A nanobody against the helical face of a DUF892 family protein

One leucine sits at the middle of this site on a DUF892 family protein, with an isoleucine a helical turn to one side and a valine a turn to the other. A second helical stretch adds more leucines to the nonpolar patch, and arginines, glutamates and amide side chains lie around it.

The target sequence is: MEIHRRIFEEIRGVGNLSATDSMVTLQERMVNLIGQLTMPVSEVALVLQHHIQGLLGSLNEYASKTGAAISERVSQPWPIEQTAEINQSPVVFDVEKVLKIVDQDRMDILSTLIRVTLVEMEMDLIEAILALRAWEQLVRQQLAEAKGPGQLFSPLELPDAW

The binder is a nanobody (VHH), which starts as: QVQLQESGGGLVQPGGSLRLSCAASGGTFSDLAMSWVRQAPGEGREWVSSIFPEKGFPFYADSVKGRFTIARDNVKNTLYLLMDSLKSDDTAVYYCAKYETGPGGPIIEHWGQGTQVTVSS

A model of the two together, with the target as the first chain:
Amino acid sequence: MEIHRRIFEEIRGVGNLSATDSMVTLQERMVNLIGQLTMPVSEVALVLQHHIQGLLGSLNEYASKTGAAISERVSQPWPIEQTAEINQSPVVFDVEKVLKIVDQDRMDILSTLIRVTLVEMEMDLIEAILALRAWEQLVRQQLAEAKGPGQLFSPLELPDAW
Amino acid sequence: QVQLQESGGGLVQPGGSLRLSCAASGGTFSDLAMSWVRQAPGEGREWVSSIFPEKGFPFYADSVKGRFTIARDNVKNTLYLLMDSLKSDDTAVYYCAKYETGPGGPIIEHWGQGTQVTVSS
């Protein structure tokens, strides 16, 4: 009982930084940069995938060593909304073709912004993953609504309240 | 060990201009970004501008866009902030920050001691 409570408190304590302030800071910076660079949805998706995979890998290693559990909200992509516009056959990524078309410089700049902001704001692994999961959900929604491969390279559309 | 020293602050009238410098010295393994961050009396730190070294890409907070210019001299390893059309709201201590990859891959953050900018109305 005490051991499981201690492990649970350690996991919760890792997320005990002011997640709202840190997440808002990362959000504002990403919105401004993605807008300034007019980044395609595919470029943002690839950057998010890279960072979420890395952060989750680190968190899984910690959890494996400590016996801690990781919630599905952290470990899994968030559900997207089913709409009349969604083709149930999503656009298939030909990764090799996409990588030839993407602007690696824009992706490197966004990736550096994410890494620097995580360090500056002292975001823990859970808070960082949750912040990026929100972006991943937005990107996955727009990818699911894409009607052809050309839309993979359209600028990411940011909601007004984003 | 990286050391950062800011200079160029001072007292200026509204509408005036200043150029801040940040001299960096010491070893680096990989240079990710450099930034200017300011802190007004009684307030938290406010990010002002960053530059990403791969392309020299400048990035600005909305509050300074169009008035401030960040620049970097990679030969002198010096970061600049050219400040034009200064306002009283720009009064703050301005800090230089440098982010780099350390041995084994972690990001290492370095800060200077700051330089005072005062815009008197």

All structures and outcomes described here are computed predictions of binding, and none is a measurement. Residues are numbered sequentially along each chain, without an antibody numbering scheme.

In the starting model, the binder's CDR2 loop lays Phe52, Phe57 and Phe59 across a target surface that includes Leu33, Leu37, Ile109 and the central Leu113, while binder Lys55 forms a salt bridge with target Asp105. From CDR3, Tyr99 meets target Val116, and Ile107 rests against target Arg115 and Val119. Each variant is made from, and compared with, the best design so far, called the reference.

1. The variant combining p.Phe52Leu in CDR2 with p.Glu109His in CDR3 is predicted to bind far worse. In the reference, binder Phe52 covers target Ile109, Thr112 and Leu113, whereas binder Glu109 only grazes target Val119 and Glu120. The variant cannot be placed reliably on the target. Leucine is nonpolar but lacks the broad face of a ring, so lost packing is a plausible cause, although the effects of the two changes cannot be separated.

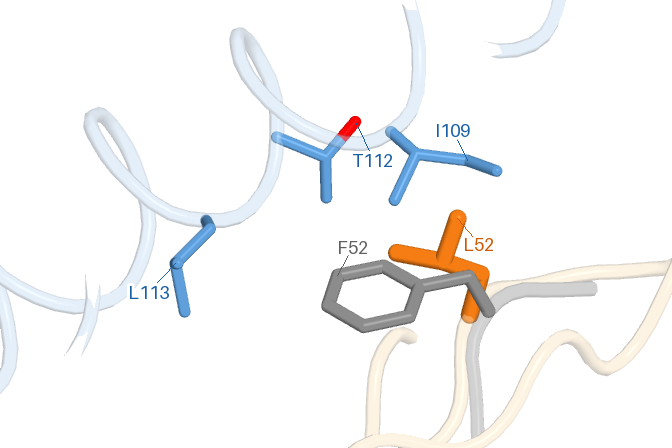
The p.Phe52Leu change, with the old side chain in gray, the new one in orange, and target Ile109, Thr112 and Leu113 in blue. Each close-up shows one of several predicted models, with close polar atoms joined by dashes; the description keeps to bonds found in a majority of the models.

2. Together, p.Ala33Gly in CDR1 and p.Tyr99Phe in CDR3 are predicted to weaken binding greatly. Binder Ala33 lightly touches target Thr112 and Val116, and binder Tyr99 leans on the same valine. With a methyl group gone from one and a hydroxyl from the other, no dependable binding geometry emerges. Glycine may loosen its loop, or the hydroxyl may matter near target Glu120; either or both could be responsible.

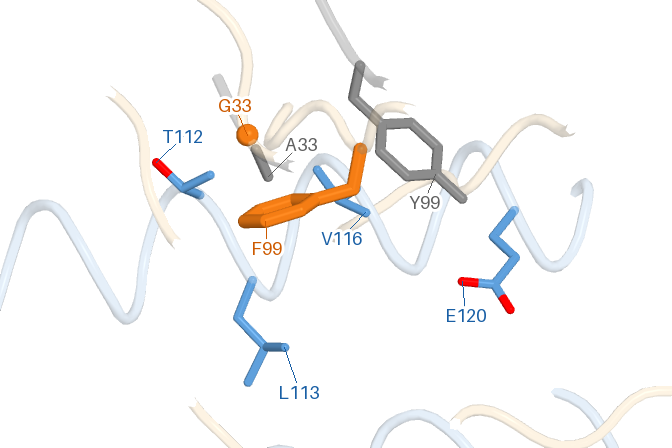
The p.Ala33Gly and p.Tyr99Phe changes, overlaid on the reference pose beside target Thr112, Leu113, Val116 and Glu120.

3. With p.Met34Val in CDR1, the nanobody is predicted to bind worse. Binder Met34 has no lasting contact with the target, yet the placement of the variant is uncertain, so the contacts do not explain the result. This position usually points into a nanobody's core, where a shorter, branched side chain might alter the support beneath the loop.

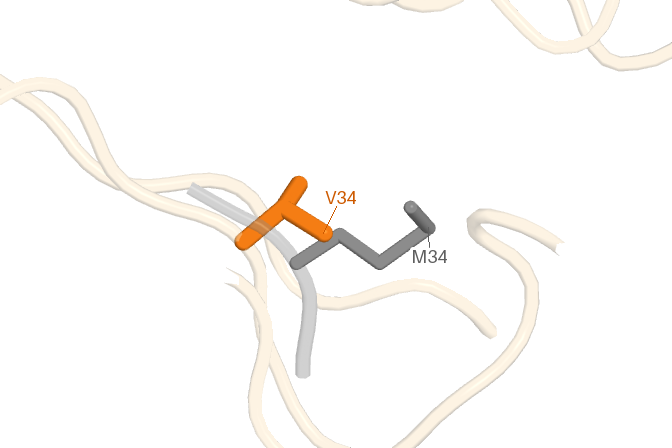
The p.Met34Val change, with no target residue near enough to be drawn.

4. The CDR2 pair p.Phe52Arg and p.Phe59Leu is predicted to weaken binding sharply. Both original rings touch target Leu113, and binder Phe59 also reaches target Asn32 and Leu33, linking the two helical stretches. The variant yields no trustworthy complex. A charge over a nonpolar patch and a smaller side chain next to it could each be costly.

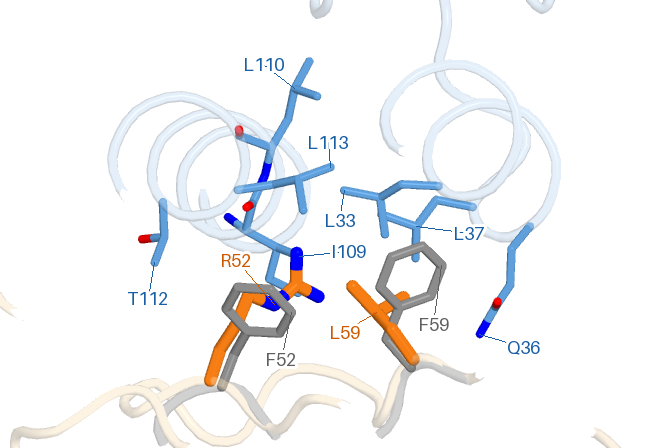
The p.Phe52Arg and p.Phe59Leu changes, superimposed on the reference pose among target residues including Leu33, Leu37, Ile109 and Leu113.

5. A variant carrying only p.Phe52Pro is predicted to bind much worse. The ring that lies against target Ile109, Thr112 and Leu113 is gone, and no clear alternative arrangement appears. Proline has far less reach than phenylalanine and also restricts the backbone. The simplest inference is that the patch needs the large side chain, with distortion of CDR2 a possible further cost.

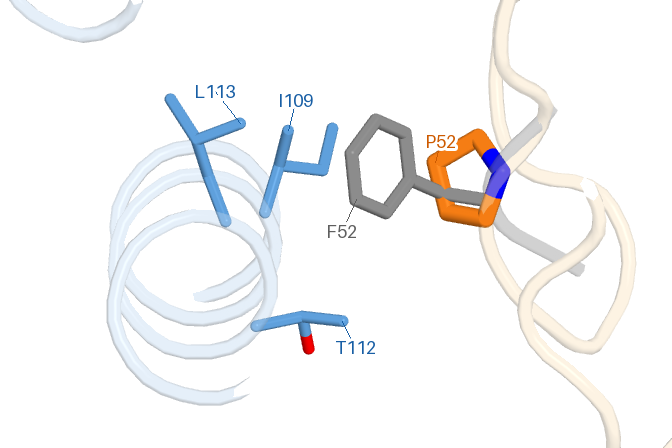
The p.Phe52Pro change, laid onto the reference pose with target Ile109, Thr112 and Leu113.

6. The CDR1 change p.Leu32Tyr is predicted to leave binding about the same. Binder Leu32 brushes target Thr112 and Arg115, and the tyrosine finds no steady partner. Elsewhere, binder Glu109 settles against target Val119, while binder Lys55 loses its packing against target Asp105. Position 32 appears peripheral in this pose, with little for a larger ring to gain. The starting design remains the reference.

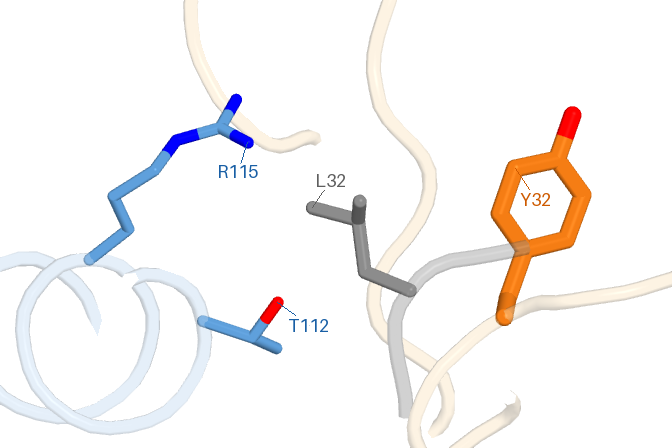
The p.Leu32Tyr change beside target Thr112 and Arg115.

7. Introducing p.Lys55Tyr in CDR2 together with p.Thr101Asp in CDR3 is predicted to strengthen binding. Binder position 55 gives up its salt bridge to target Asp105, but the tyrosine still lies against that residue and extends onto target Ile109. Binder Thr101 scarcely reaches target Arg115, whereas the aspartate forms a salt bridge with it. One ion pair is thus exchanged for another, and a further ring joins the nonpolar patch. Either change could account for the gain, and both are carried forward in the new reference.

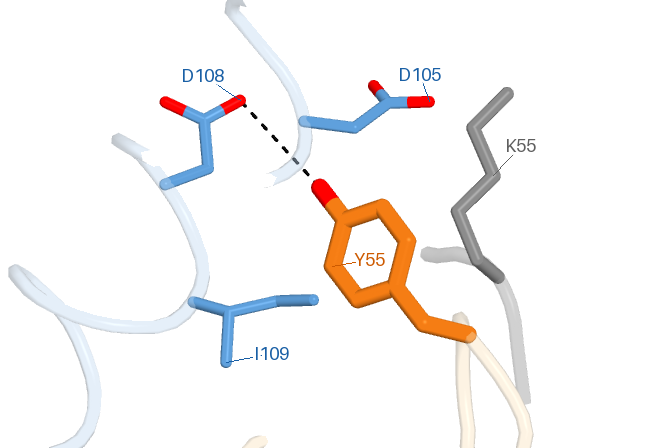
The p.Lys55Tyr change with target Asp105, Asp108 and Ile109.

8. The CDR2 change p.Phe57Tyr is predicted to weaken binding severely. In the reference, binder Phe57 sits against target Leu33, Gln36 and Leu37; with tyrosine, the complex is too uncertain for contacts to be read. The only chemical difference is a hydroxyl group. It may crowd the target's leucines, or be drawn out of water without finding a hydrogen-bond partner.

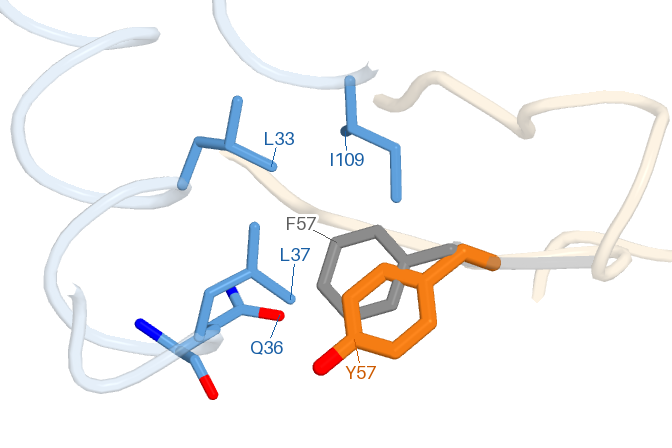
The p.Phe57Tyr change, overlaid on the reference pose with target Leu33, Gln36, Leu37 and Ile109.

9. With p.Pro106Glu in CDR3, the nanobody is predicted to bind far better. The proline has no steady target contact and the glutamate only skims target Arg115, so direct contact explains little. The binder as a whole shifts, however. Its Leu32 now meets target Val116, and its Ser35 and framework Trp47 both form hydrogen bonds to target Glu120. In exchange, Trp47 leaves target Glu28, and binder Phe52 leaves target Ile109 and Thr112. Removing proline's constraint may let CDR3 accommodate this seating, perhaps helped by a negative charge near the arginine. This variant becomes the reference.

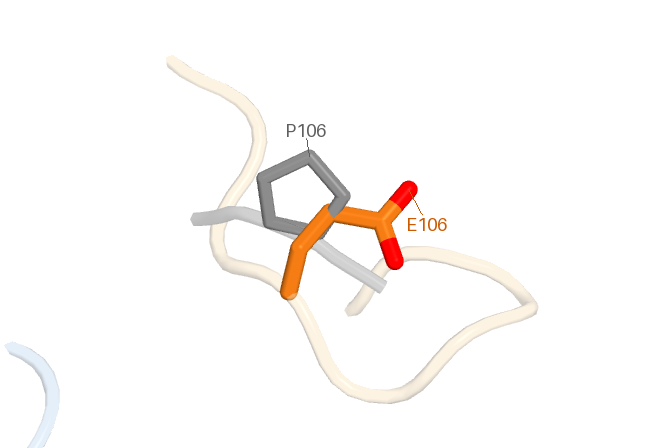
The p.Pro106Glu change, with no target residue close enough to appear.

10. Made alone, p.Glu109His in CDR3 is predicted to weaken binding greatly. Binder Glu109 rests on target Val119, whereas the histidine lies against target Glu120, and the pose moves. Binder Phe52 returns to target Ile109 and Thr112, and binder Trp47 trades target Met121 for Asn32. The hydrogen bonds from binder Ser35 and Trp47 to Glu120 disappear. Much of the preceding rearrangement is undone, which suggests that those bonds are part of its advantage.

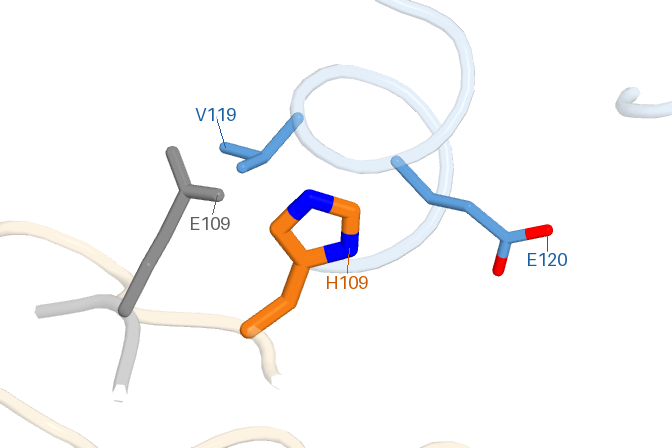
The p.Glu109His change beside target Val119 and Glu120.

11. The p.Phe52Thr variant is predicted to bind far worse. In the present reference, binder Phe52 lies among target Arg29, Leu113 and Val116, and the threonine variant has no well-defined position on the target. A small, partly polar side chain probably cannot fill that space. The ring has changed some of its neighbors since the start, but it seems just as necessary.

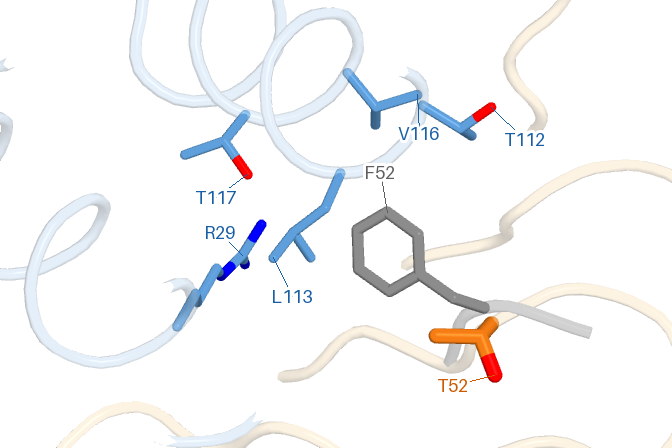
The p.Phe52Thr change, superimposed on the reference pose with target Arg29, Thr112, Leu113, Val116 and Thr117.

12. Combining p.Phe52Ile with p.Phe57Tyr is predicted to weaken binding by a wide margin. Before the changes, binder Phe52 touches target Arg29, Leu113 and Val116, and binder Phe57 touches target Gln36; afterward, no reliable complex is obtained. The tyrosine is unfavorable alone in variant 8, but that reference has a different pose, so the loss here cannot be assigned to one change.

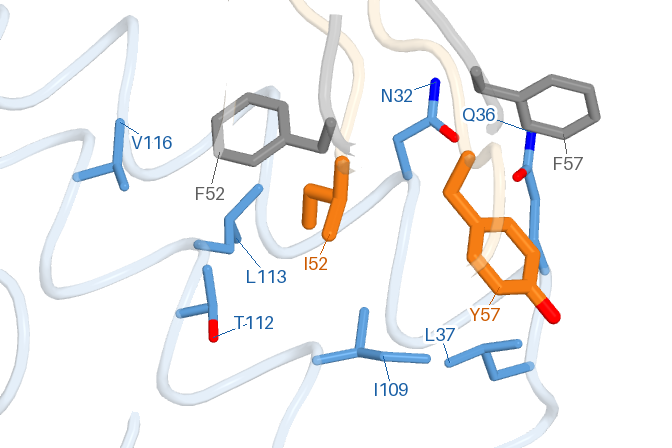
The p.Phe52Ile and p.Phe57Tyr changes among target residues including Gln36, Leu37, Leu113 and Val116.

13. A variant with p.Phe52Ile and the CDR3 change p.Glu100Asp is predicted to bind much worse. Neither acidic residue at binder position 100 holds a target contact. Ile52 reaches target Ile109 in place of the ring's partners, and the binder shifts. Its Phe57 gains target Leu33, Leu37 and Ile109, but hydrogen bonds are lost from binder Ser50 to target Arg29 and from binder Tyr55 to target Asn32. The added nonpolar contact apparently does not compensate. The isoleucine is the likelier cause, though it is not tested alone.

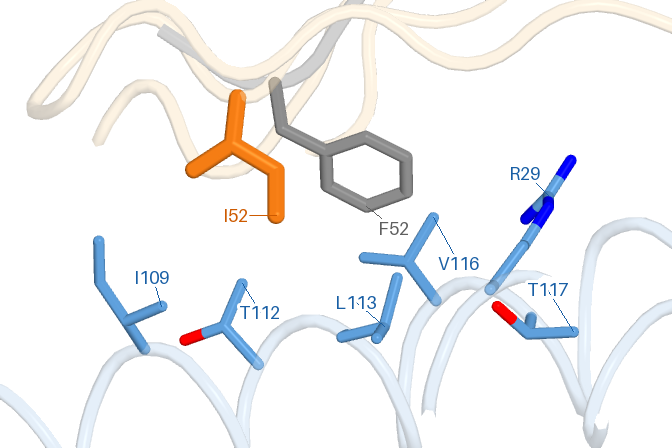
The p.Phe52Ile change with target Arg29, Ile109, Thr112, Leu113, Val116 and Thr117.

14. Pairing p.Phe52Ile with p.Ile107Val in CDR3 is predicted to weaken binding sharply. Binder Ile107 lies along target Arg115 and Val119, and valine shortens it by one carbon just as the ring over target Leu113 and Val116 is removed. The resulting complex is poorly defined. Thinner packing in both places is a reasonable explanation, but the valine's own effect remains unknown.

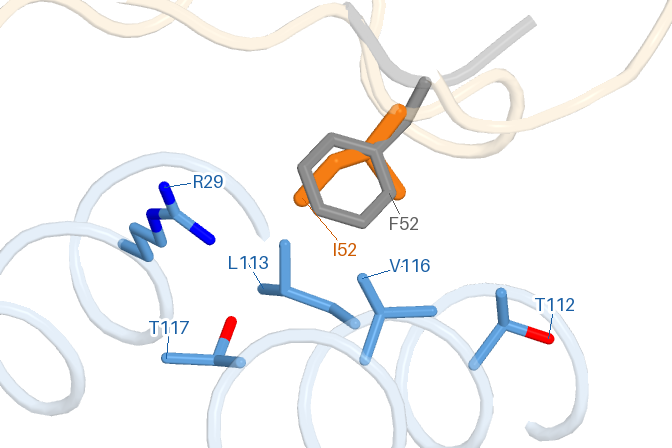
The p.Phe52Ile change, laid onto the reference pose near target residues including Arg29, Leu113 and Val116.

15. With p.Phe52Met alone, the nanobody is predicted to bind far worse. Methionine keeps contact with target Leu113 but exchanges target Arg29 and Val116 for Ile109 and Thr112, while binder Phe57 gains target Leu33. As in variant 13, binder Ser50 and Tyr55 lose their hydrogen bonds to target Arg29 and Asn32. A sizeable nonpolar side chain therefore seems insufficient. The flat, rigid ring may both fill the space and keep neighboring polar groups aligned.

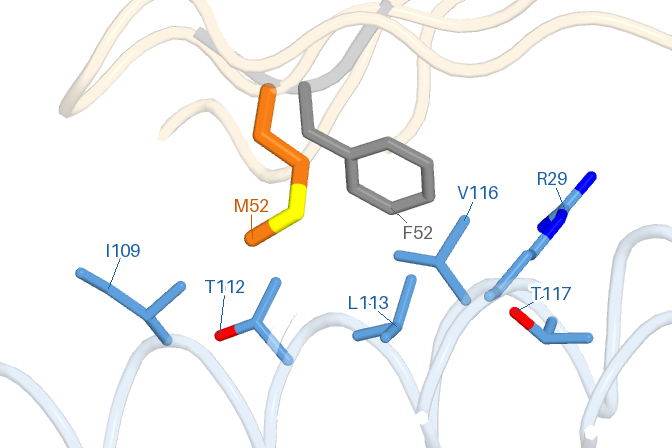
The p.Phe52Met change with target Arg29, Ile109, Thr112, Leu113, Val116 and Thr117.

16. The CDR2 change p.Glu54His is predicted to weaken binding greatly. Glutamate and histidine alike make only glancing contact with target Ile109, so the contacts offer no explanation. The loss of negative charge or an altered loop shape may be involved.

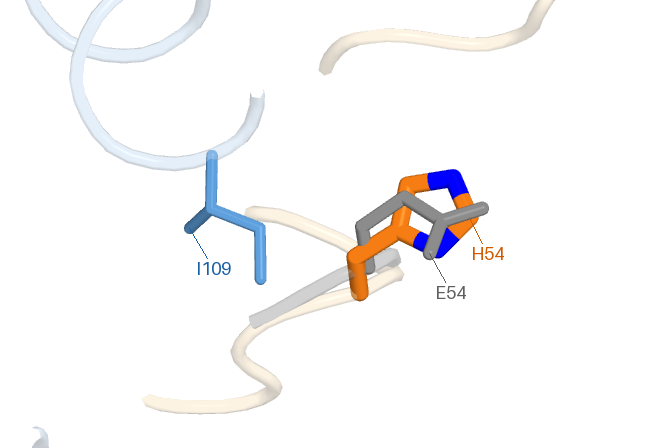
The p.Glu54His change beside target Ile109.

The best design overall is variant 9, which carries p.Lys55Tyr, p.Thr101Asp and p.Pro106Glu. It is predicted to bind far better than the starting nanobody, and its interface is modelled with confidence.

Its sequence is: QVQLQESGGGLVQPGGSLRLSCAASGGTFSDLAMSWVRQAPGEGREWVSSIFPEYGFPFYADSVKGRFTIARDNVKNTLYLLMDSLKSDDTAVYYCAKYEDGPGGEIIEHWGQGTQVTVSS

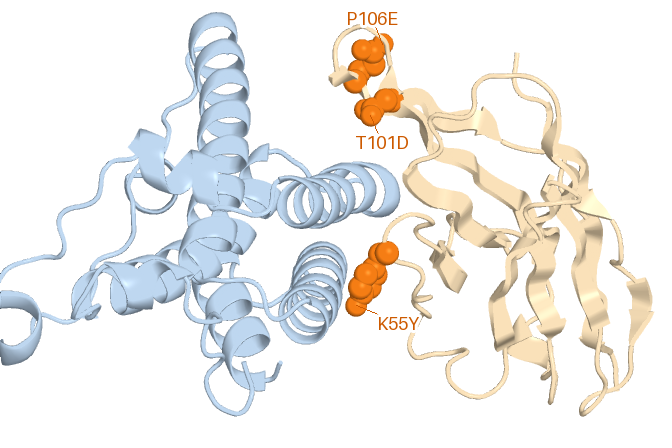
The whole final complex, with the target in pale blue, the binder in pale orange, and the side chains that differ from the start as orange spheres.

The predictions favor an aromatic center over the target's nonpolar patch. Binder Phe52 covers target Arg29, Leu113 and Val116, with binder Phe59 also on Leu113 and binder Phe57 against target Gln36. Binder Tyr55 both packs against target Leu33, Leu37 and Ile109 and forms hydrogen bonds with target Asn32. Farther along, binder Leu32, Ala33 and Tyr99 gather around target Val116, and binder Ile107 and Glu109 meet target Val119.

Around this center, the favored side chains complement the target's charges. Binder Ser35, Trp47 and Ser50 offer hydrogen bonds to target Glu120, binder Asp101 pairs with target Arg115, and the binder's framework Arg45 pairs with target Glu122. Glutamate is preferred to proline at binder position 106, apparently for the pose it permits.

The predictions argue against nonaromatic residues at binder position 52, tyrosine at 57, histidine at 54 or 109, and valine at 34, even though positions 34 and 54 have little or no contact with the target. Above all, they favor keeping phenylalanine over target Leu113, with hydrogen-bond donors facing target Glu120 and an acidic side chain facing target Arg115.